Researcher: How does a binder cover exposed aromatic rings on a sheet while also suiting the charges around them? That is the problem at this site on a Nocardia cold-shock protein.

The target is: MTAPVSPRLGNESGIRELRSAATCSSVRCGRVIWYDAQKGFGYIDPDDDIGPVFVEYRSIEADGYRVLFADQRVEFSTARRPGGAEALAVRLL

The starting minibinder is: GPEFDARRFRRLMRRAMRRDDLRATIAVLRRAFQTAVALGNGERELRELLAEAVPFMERMYEEHRAQ

Backbone model:
């Protein structure tokens, strides 16, 4: 069974959290529009048209240098920020 | 066959950038990419459009970080 269970409370019962879900995914796909390796940021255009999402170098998951190139396919999750969406856990496809 | 025409995309992109509309700017670039792929030409013109948008995208990023 892979149905998600996520009791998002400030409560202290670790037993209730044994039901943690593993299947609710916010993973998105998209294409890199532009990335500046010297400044360490860029933009992704998600496939599902939620609007552009910026990406910083520390959010790129890679074994070597954390860089992206234009037109690369990526998958990522998003976080809301005061100025807009940010991409996290960005992986090349 | 038909050649990629950057003039309409550039006009639309500049209009979007003047309004600080990042979403519209990226949408214009996406449509330009899709058009060039469909036509099989226009790579240089796409590169020029993107280069023109870079200072705007840098400013929008800086404003995002400041919040």
């Amino acid at each position: 069974m892979t149905a998600p269970v996520s009791p998002r409370l400030g409560n202290e019962s670790g037993i209730r959290e044994l039901r943690s879900a593993a299947t609710c995914s916010s993973v998105r796909c998209g294409r890199v529009i532009w990335y500046d390796a010297q400044k360490g940021f860029g933009y992704i255009d998600p496939d599902d048209d939620i609007g552009p999402v910026f990406v910083e170098y520390r959010s790129i998951e890679a074994d070597g240098y954390r860089v992206l190139f234009a037109d690369q396919r990526v998958e990522f999750s998003t976080a809301r920020r005061p100025g807009g969406a940010e991409a996290l856990a960005v992986r090349l496809l | 066959g038909p050649e990629f025409d950057a003039r309409r995309f550039r006009r639309l992109m500049r209009r979007a950038m003047r309004r600080d509309d990042l979403r519209a700017t990226i949408a214009v670039l996406r449509r330009a990419f899709q058009t060039a792929v469909a036509l099989g030409n226009g790579e240089r013109e796409l590169r020029e459009l993107l280069a023109e948008a870079v200072p705007f995208m840098e400013r929008m990023y800086e404003e995002h970080r400041a919040q």

Modeller: In general, rings call for nonpolar cover, and charges for partners or water. Every structure and binding effect here is computed rather than measured.

Researcher: The first step on the binder is Leu22Gly+His64Asp. What happens?

Modeller: Leu22, in helix 2, rests on target Tyr43 and Pro52. His64, in helix 3, meets target Phe54, Arg81, Gly83 and Gly84, hydrogen-bonding to the Gly83 backbone. Predicted binding is greatly reduced, with no reliable placement of the binder. Lost packing is plausible, but either change could be responsible.

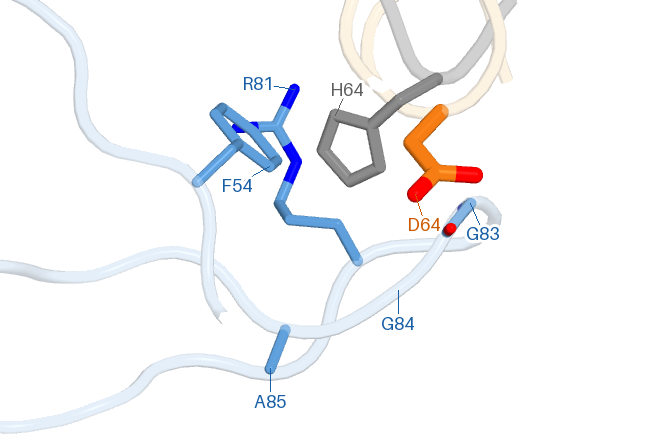
His64Asp overlaid on the earlier pose, with the old side chain gray, the new one orange, and target residues including Phe54, Arg81 and Gly83 blue. These views use one predicted model apiece and draw its polar contacts as dashes; the description keeps to bonds found in a majority of the models.

Researcher: What about Met60Phe?

Modeller: Met60, in helix 3, only grazes target Tyr43. The change sharply reduces predicted binding, and no convincing complex emerges. A rigid ring may not fit where a flexible chain does.

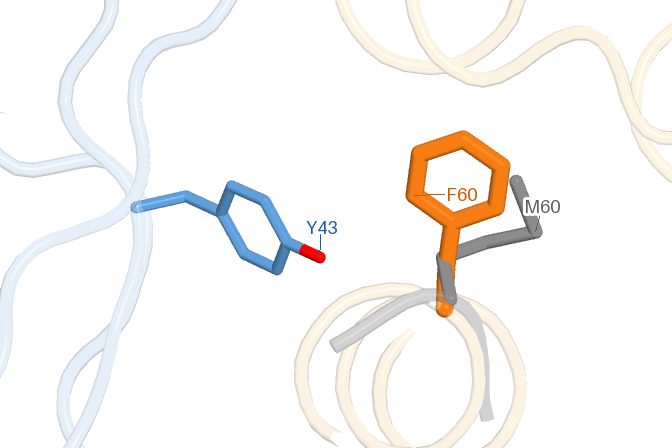
Met60Phe overlaid on the earlier pose, beside target Tyr43.

Researcher: And Leu22His+Arg30Lys?

Modeller: Leu22 covers target Tyr43 and Pro52, while Arg30, also in helix 2, forms a salt bridge with target Asp45. Predicted binding is much reduced, leaving the pose uncertain. Histidine may be too polar, or lysine may pair less well; the effects cannot be separated.

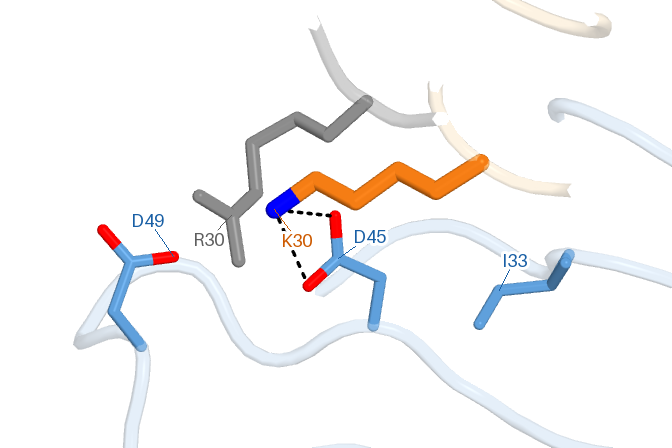
Arg30Lys with target Ile33, Asp45 and Asp49.

Researcher: What does Glu58Lys do?

Modeller: Glu58, in helix 3, lies against target Trp34 and Phe41, pairing with target Lys39 but also sitting near target Asp36. Reversing its charge reduces predicted binding severely. There is no dependable pose, though repulsion from Lys39 may outweigh any attraction to Asp36.

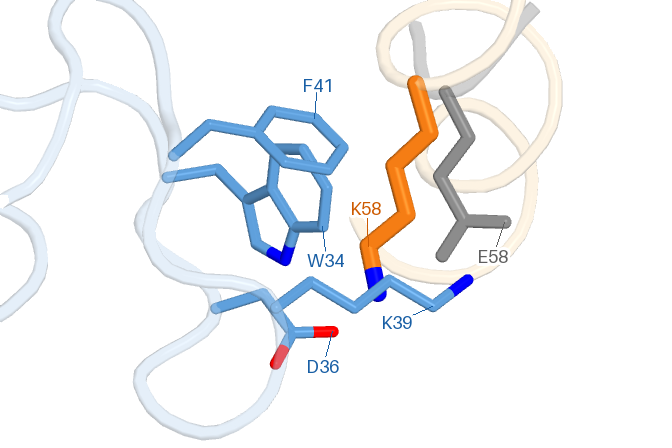
Glu58Lys overlaid on the earlier pose, with target Trp34, Asp36, Lys39 and Phe41.

Researcher: How does Arg23His fare?

Modeller: Arg23, in helix 2, hydrogen-bonds to the backbone of target Ile50 and touches target Pro52. Predicted binding is essentially unchanged, so the start remains the running best. Histidine settles against target Gly51 and Pro52, perhaps offsetting the lost hydrogen bond.

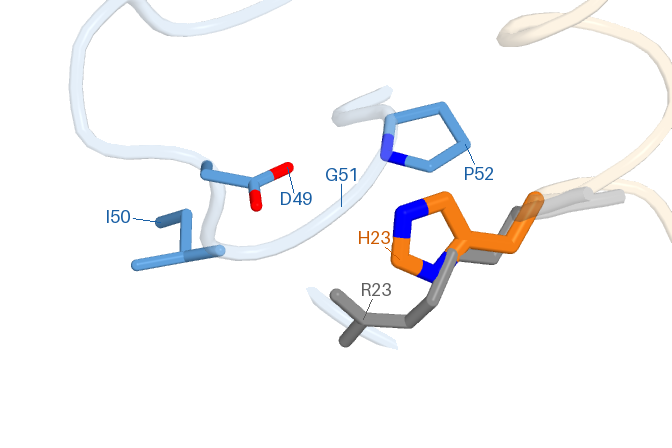
Arg23His with target Ile50, Gly51 and Pro52.

Researcher: And Tyr61Leu?

Modeller: Tyr61, in helix 3, contacts target Phe41, Phe54 and Glu56, with a hydrogen bond to Glu56 and a backbone one to target Tyr43. Here predicted binding is strongly reduced, and the binder finds no clear position. Leucine's branched shape may sit poorly against these rings.

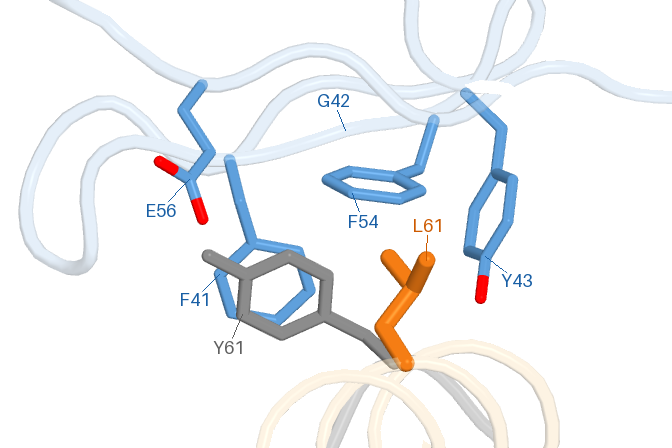
Tyr61Leu overlaid on the earlier pose, with target Phe41, Tyr43, Phe54 and Glu56.

Researcher: What follows from Gln67Ile?

Modeller: Gln67, the binder's terminal residue, touches target Pro82 and Gly83 and hydrogen-bonds to the latter's backbone. The step leaves predicted binding about the same and is not kept. Isoleucine just brushes Pro82, while binder Arg23 gains a hydrogen bond to the backbone of target Asp49. The terminal contacts seem to matter little.

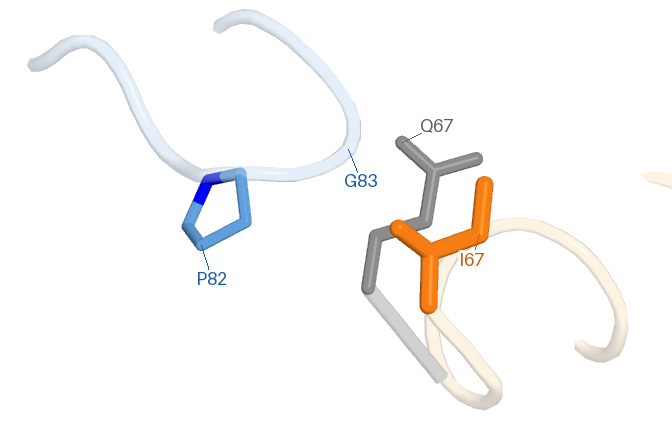
Gln67Ile with target Pro82 and Gly83.

Researcher: What about Leu46Arg?

Modeller: Leu46, in helix 3, has no consistent contact with the target. Predicted binding is greatly improved, and this becomes the running best. Arginine forms a salt bridge with target Asp71, and binder Ile26 now reaches target Tyr43. The new pairing probably helps enough to outweigh the like charges now close together: binder Arg46 with target Arg31, and binder Glu43 with target Asp71.

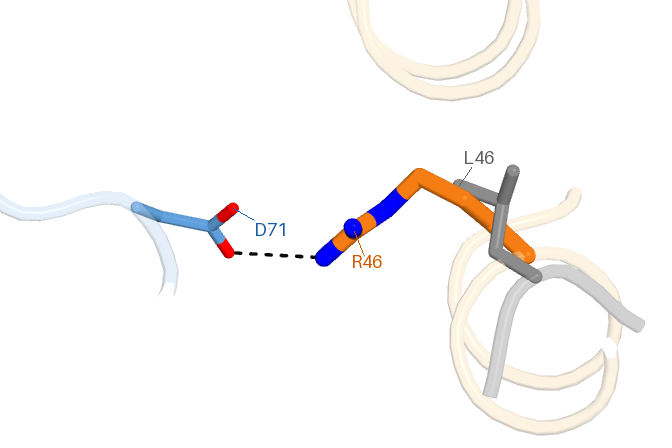
Leu46Arg with target Asp71.

Researcher: With Arg46 carried forward, what does Tyr61Pro do?

Modeller: Tyr61 here lies against target Phe41, Tyr43, Phe54 and Glu56. With proline, predicted binding is heavily reduced. The position loses stable contact, and binder Phe33 leaves target Asp71. Proline lacks a backbone amide hydrogen and probably distorts the helix.

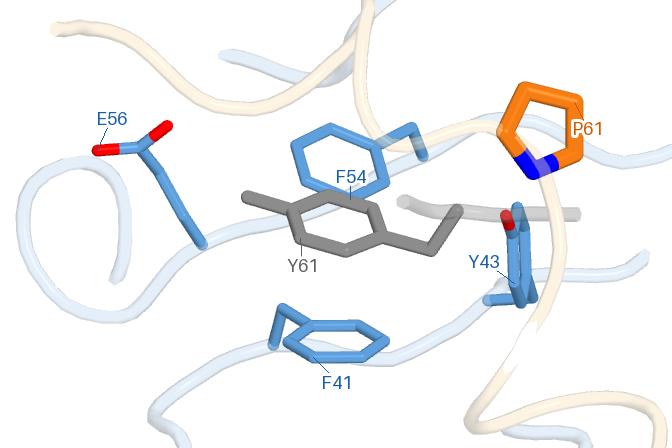
Tyr61Pro with target Phe41, Tyr43, Phe54 and Glu56.

Researcher: And Ile26His?

Modeller: Ile26, in helix 2, nestles among target Ile33, Tyr43, Asp45 and Pro52. Predicted binding is reduced. Histidine keeps only Ile33 and Pro52. Binder Arg30 gains contact with target Asp49, but binder Arg23 and Phe33 lose target Pro52 and Asp71, respectively. A flat, polar ring likely fills this largely nonpolar patch less well.

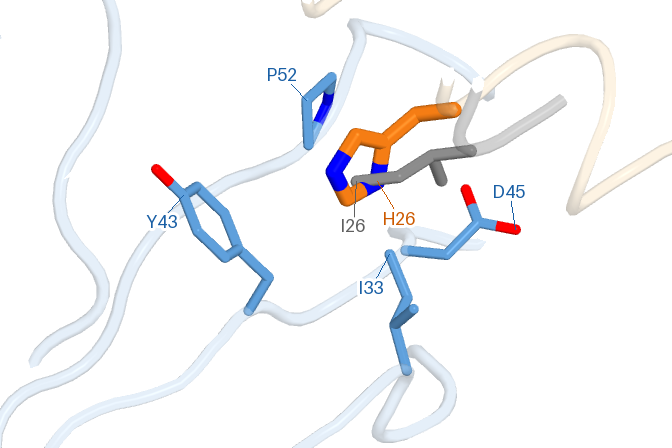
Ile26His with target Ile33, Tyr43, Asp45 and Pro52.

Researcher: How does Met57Arg turn out?

Modeller: Met57, in helix 3, leans on target Trp34 and Tyr43. This step greatly reduces predicted binding and yields no trustworthy arrangement. The cost of burying a charge against those rings is a likely cause.

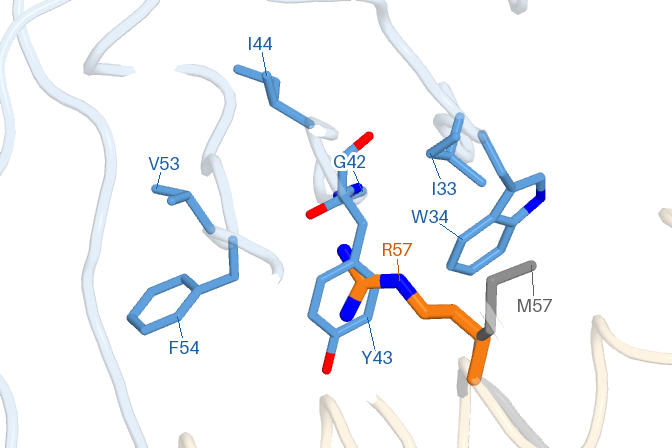
Met57Arg overlaid on the earlier pose, with target residues including Trp34 and Tyr43.

Researcher: What about Leu22Met+Tyr61Ile?

Modeller: Leu22 sits on target Tyr43 and Pro52, and Tyr61 spans target Phe41, Tyr43, Phe54 and Glu56. Predicted binding is steeply reduced, with the pose unresolved. Isoleucine may fit badly at binder position 61, as leucine seems to, but the methionine could also contribute.

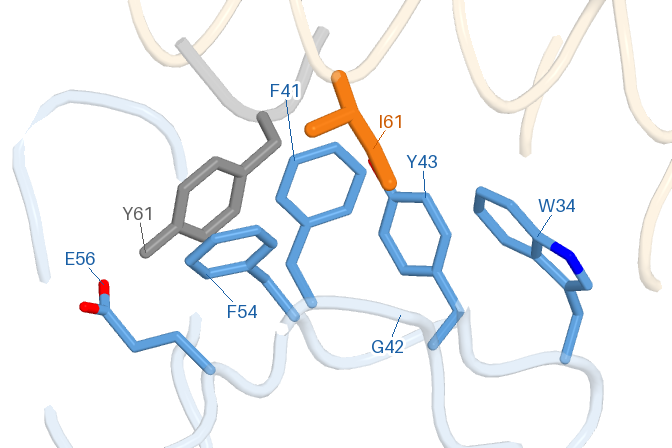
Tyr61Ile with target residues including Phe41, Tyr43 and Phe54.

Researcher: And Glu43Lys+Arg65Ala?

Modeller: Both are in helix 3: Glu43 is near the like-charged target Asp71, and Arg65 lightly touches target Glu56. Together the changes leave predicted binding far reduced, without a credible pose. The contacts do not explain this, since lysine might have relieved a repulsion.

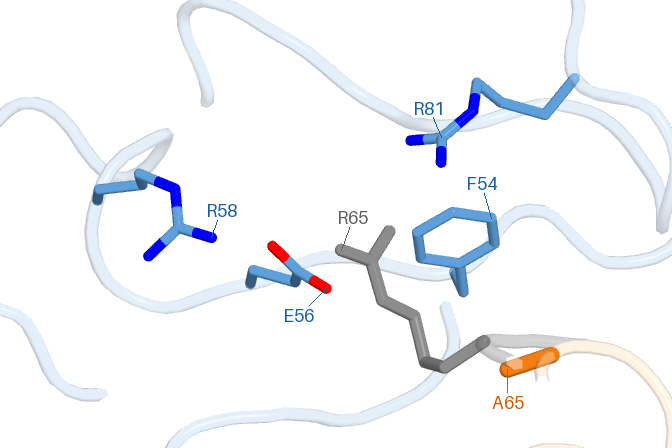
Arg65Ala overlaid on the earlier pose, with target Phe54, Glu56, Arg58 and Arg81.

Researcher: What does Met57Leu+Tyr61Ala do?

Modeller: Met57 covers target Trp34 and Tyr43, while Tyr61 meets target Phe41, Tyr43, Phe54 and Glu56. Predicted binding is improved, and both changes join the running best. Leu57 keeps the Trp34 contact. Ala61 gives up Glu56 but touches target Trp34, Phe41, Tyr43 and Phe54, retaining the backbone hydrogen bond to Tyr43. Binder Met60 gains packing and a backbone hydrogen bond with that same tyrosine, and binder Glu62 pairs with target Lys39. A small side chain may let the helix lie closer to the rings, though neither change can be credited alone.

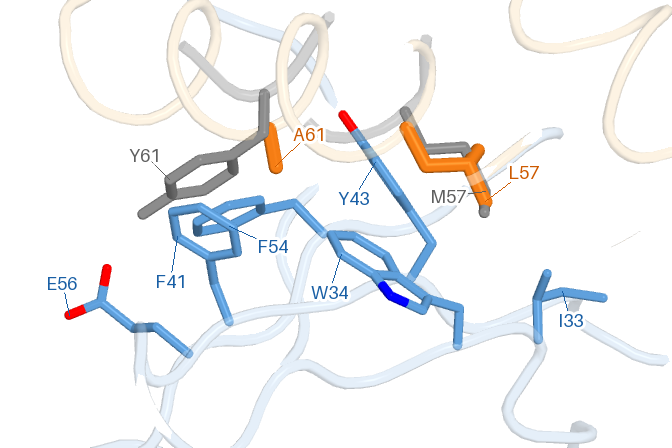
Met57Leu+Tyr61Ala with target residues including Trp34, Phe41, Tyr43 and Phe54.

Researcher: From there, how does Ile26Val+His64Phe fare?

Modeller: Ile26 contacts target Ile33, Tyr43, Asp45 and Pro52. His64 lies against target Phe54, Gly83 and Gly84, hydrogen-bonding to the Gly83 backbone and target Glu86. Predicted binding is sharply reduced, and no placement is reliable. Valine offers less bulk and phenylalanine cannot make those hydrogen bonds; either might account for it.

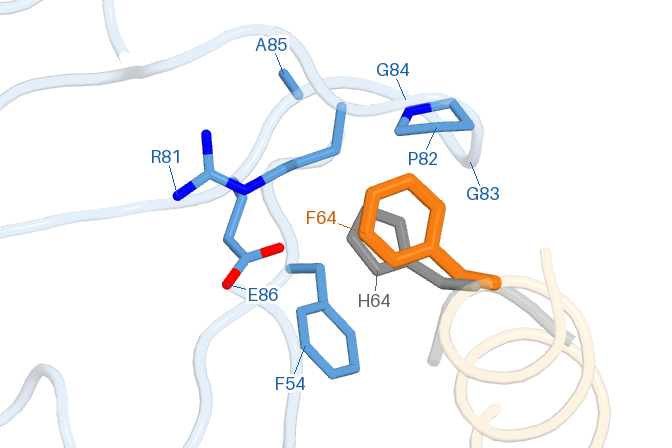
His64Phe overlaid on the earlier pose, with target residues including Phe54, Gly83 and Glu86.

Researcher: And Arg46Tyr+Leu50Ile?

Modeller: Arg46 pairs with target Asp71 near target Arg31, and Leu50, a turn along helix 3, skims target Ile33, Trp34 and Ala70. Predicted binding is roughly unchanged, so the running best stands. Tyr46 hydrogen-bonds to Arg31, Ile50 grazes Ile33, and binder Val54 loses Trp34. Binder Arg47 takes over the salt bridge to Asp71, and binder Glu43 no longer crowds that acid, which may compensate.

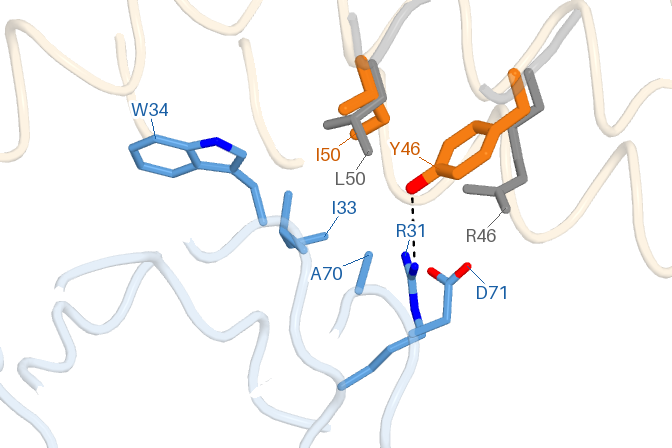
Arg46Tyr+Leu50Ile with target Arg31, Ile33, Trp34, Ala70 and Asp71.

Researcher: Which design is best overall?

Modeller: The one carrying Leu46Arg+Met57Leu+Tyr61Ala, whose predicted binding is greatly improved over the start, with a confidently modelled interface.

Its sequence is: GPEFDARRFRRLMRRAMRRDDLRATIAVLRRAFQTAVALGNGERERRELLAEAVPFLERMAEEHRAQ

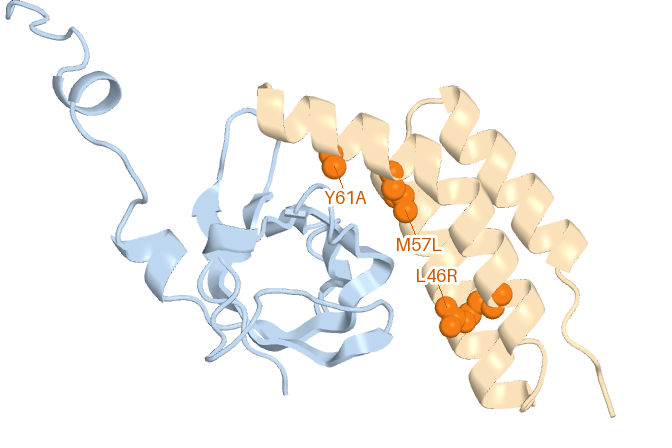
The whole final complex, with the target pale blue, the binder pale orange, and side chains that differ from the start as orange spheres.

Researcher: So what does this target want from a binder?

Modeller: The predictions favor close nonpolar cover of target Trp34, Phe41, Tyr43 and Phe54, supplied by binder Leu57 and small Ala61 together, alongside Val54 and flexible Met60. On helix 2 they favor aliphatic Ile26 and probably Leu22, though the latter changes only in company.

Around that core, they favor a positive partner for target Asp71, from binder position 46 or perhaps 47, and an acid at binder position 58 facing target Lys39. The binder's Arg30 salt bridge and His64 hydrogen bonds look worth keeping, although neither is tested alone. Binder positions 23 and 67 tolerate the replacements tried. The predictions argue against giving the binder histidine at 26, arginine at 57, lysine at 58, phenylalanine at 60, or proline or a branched side chain at 61.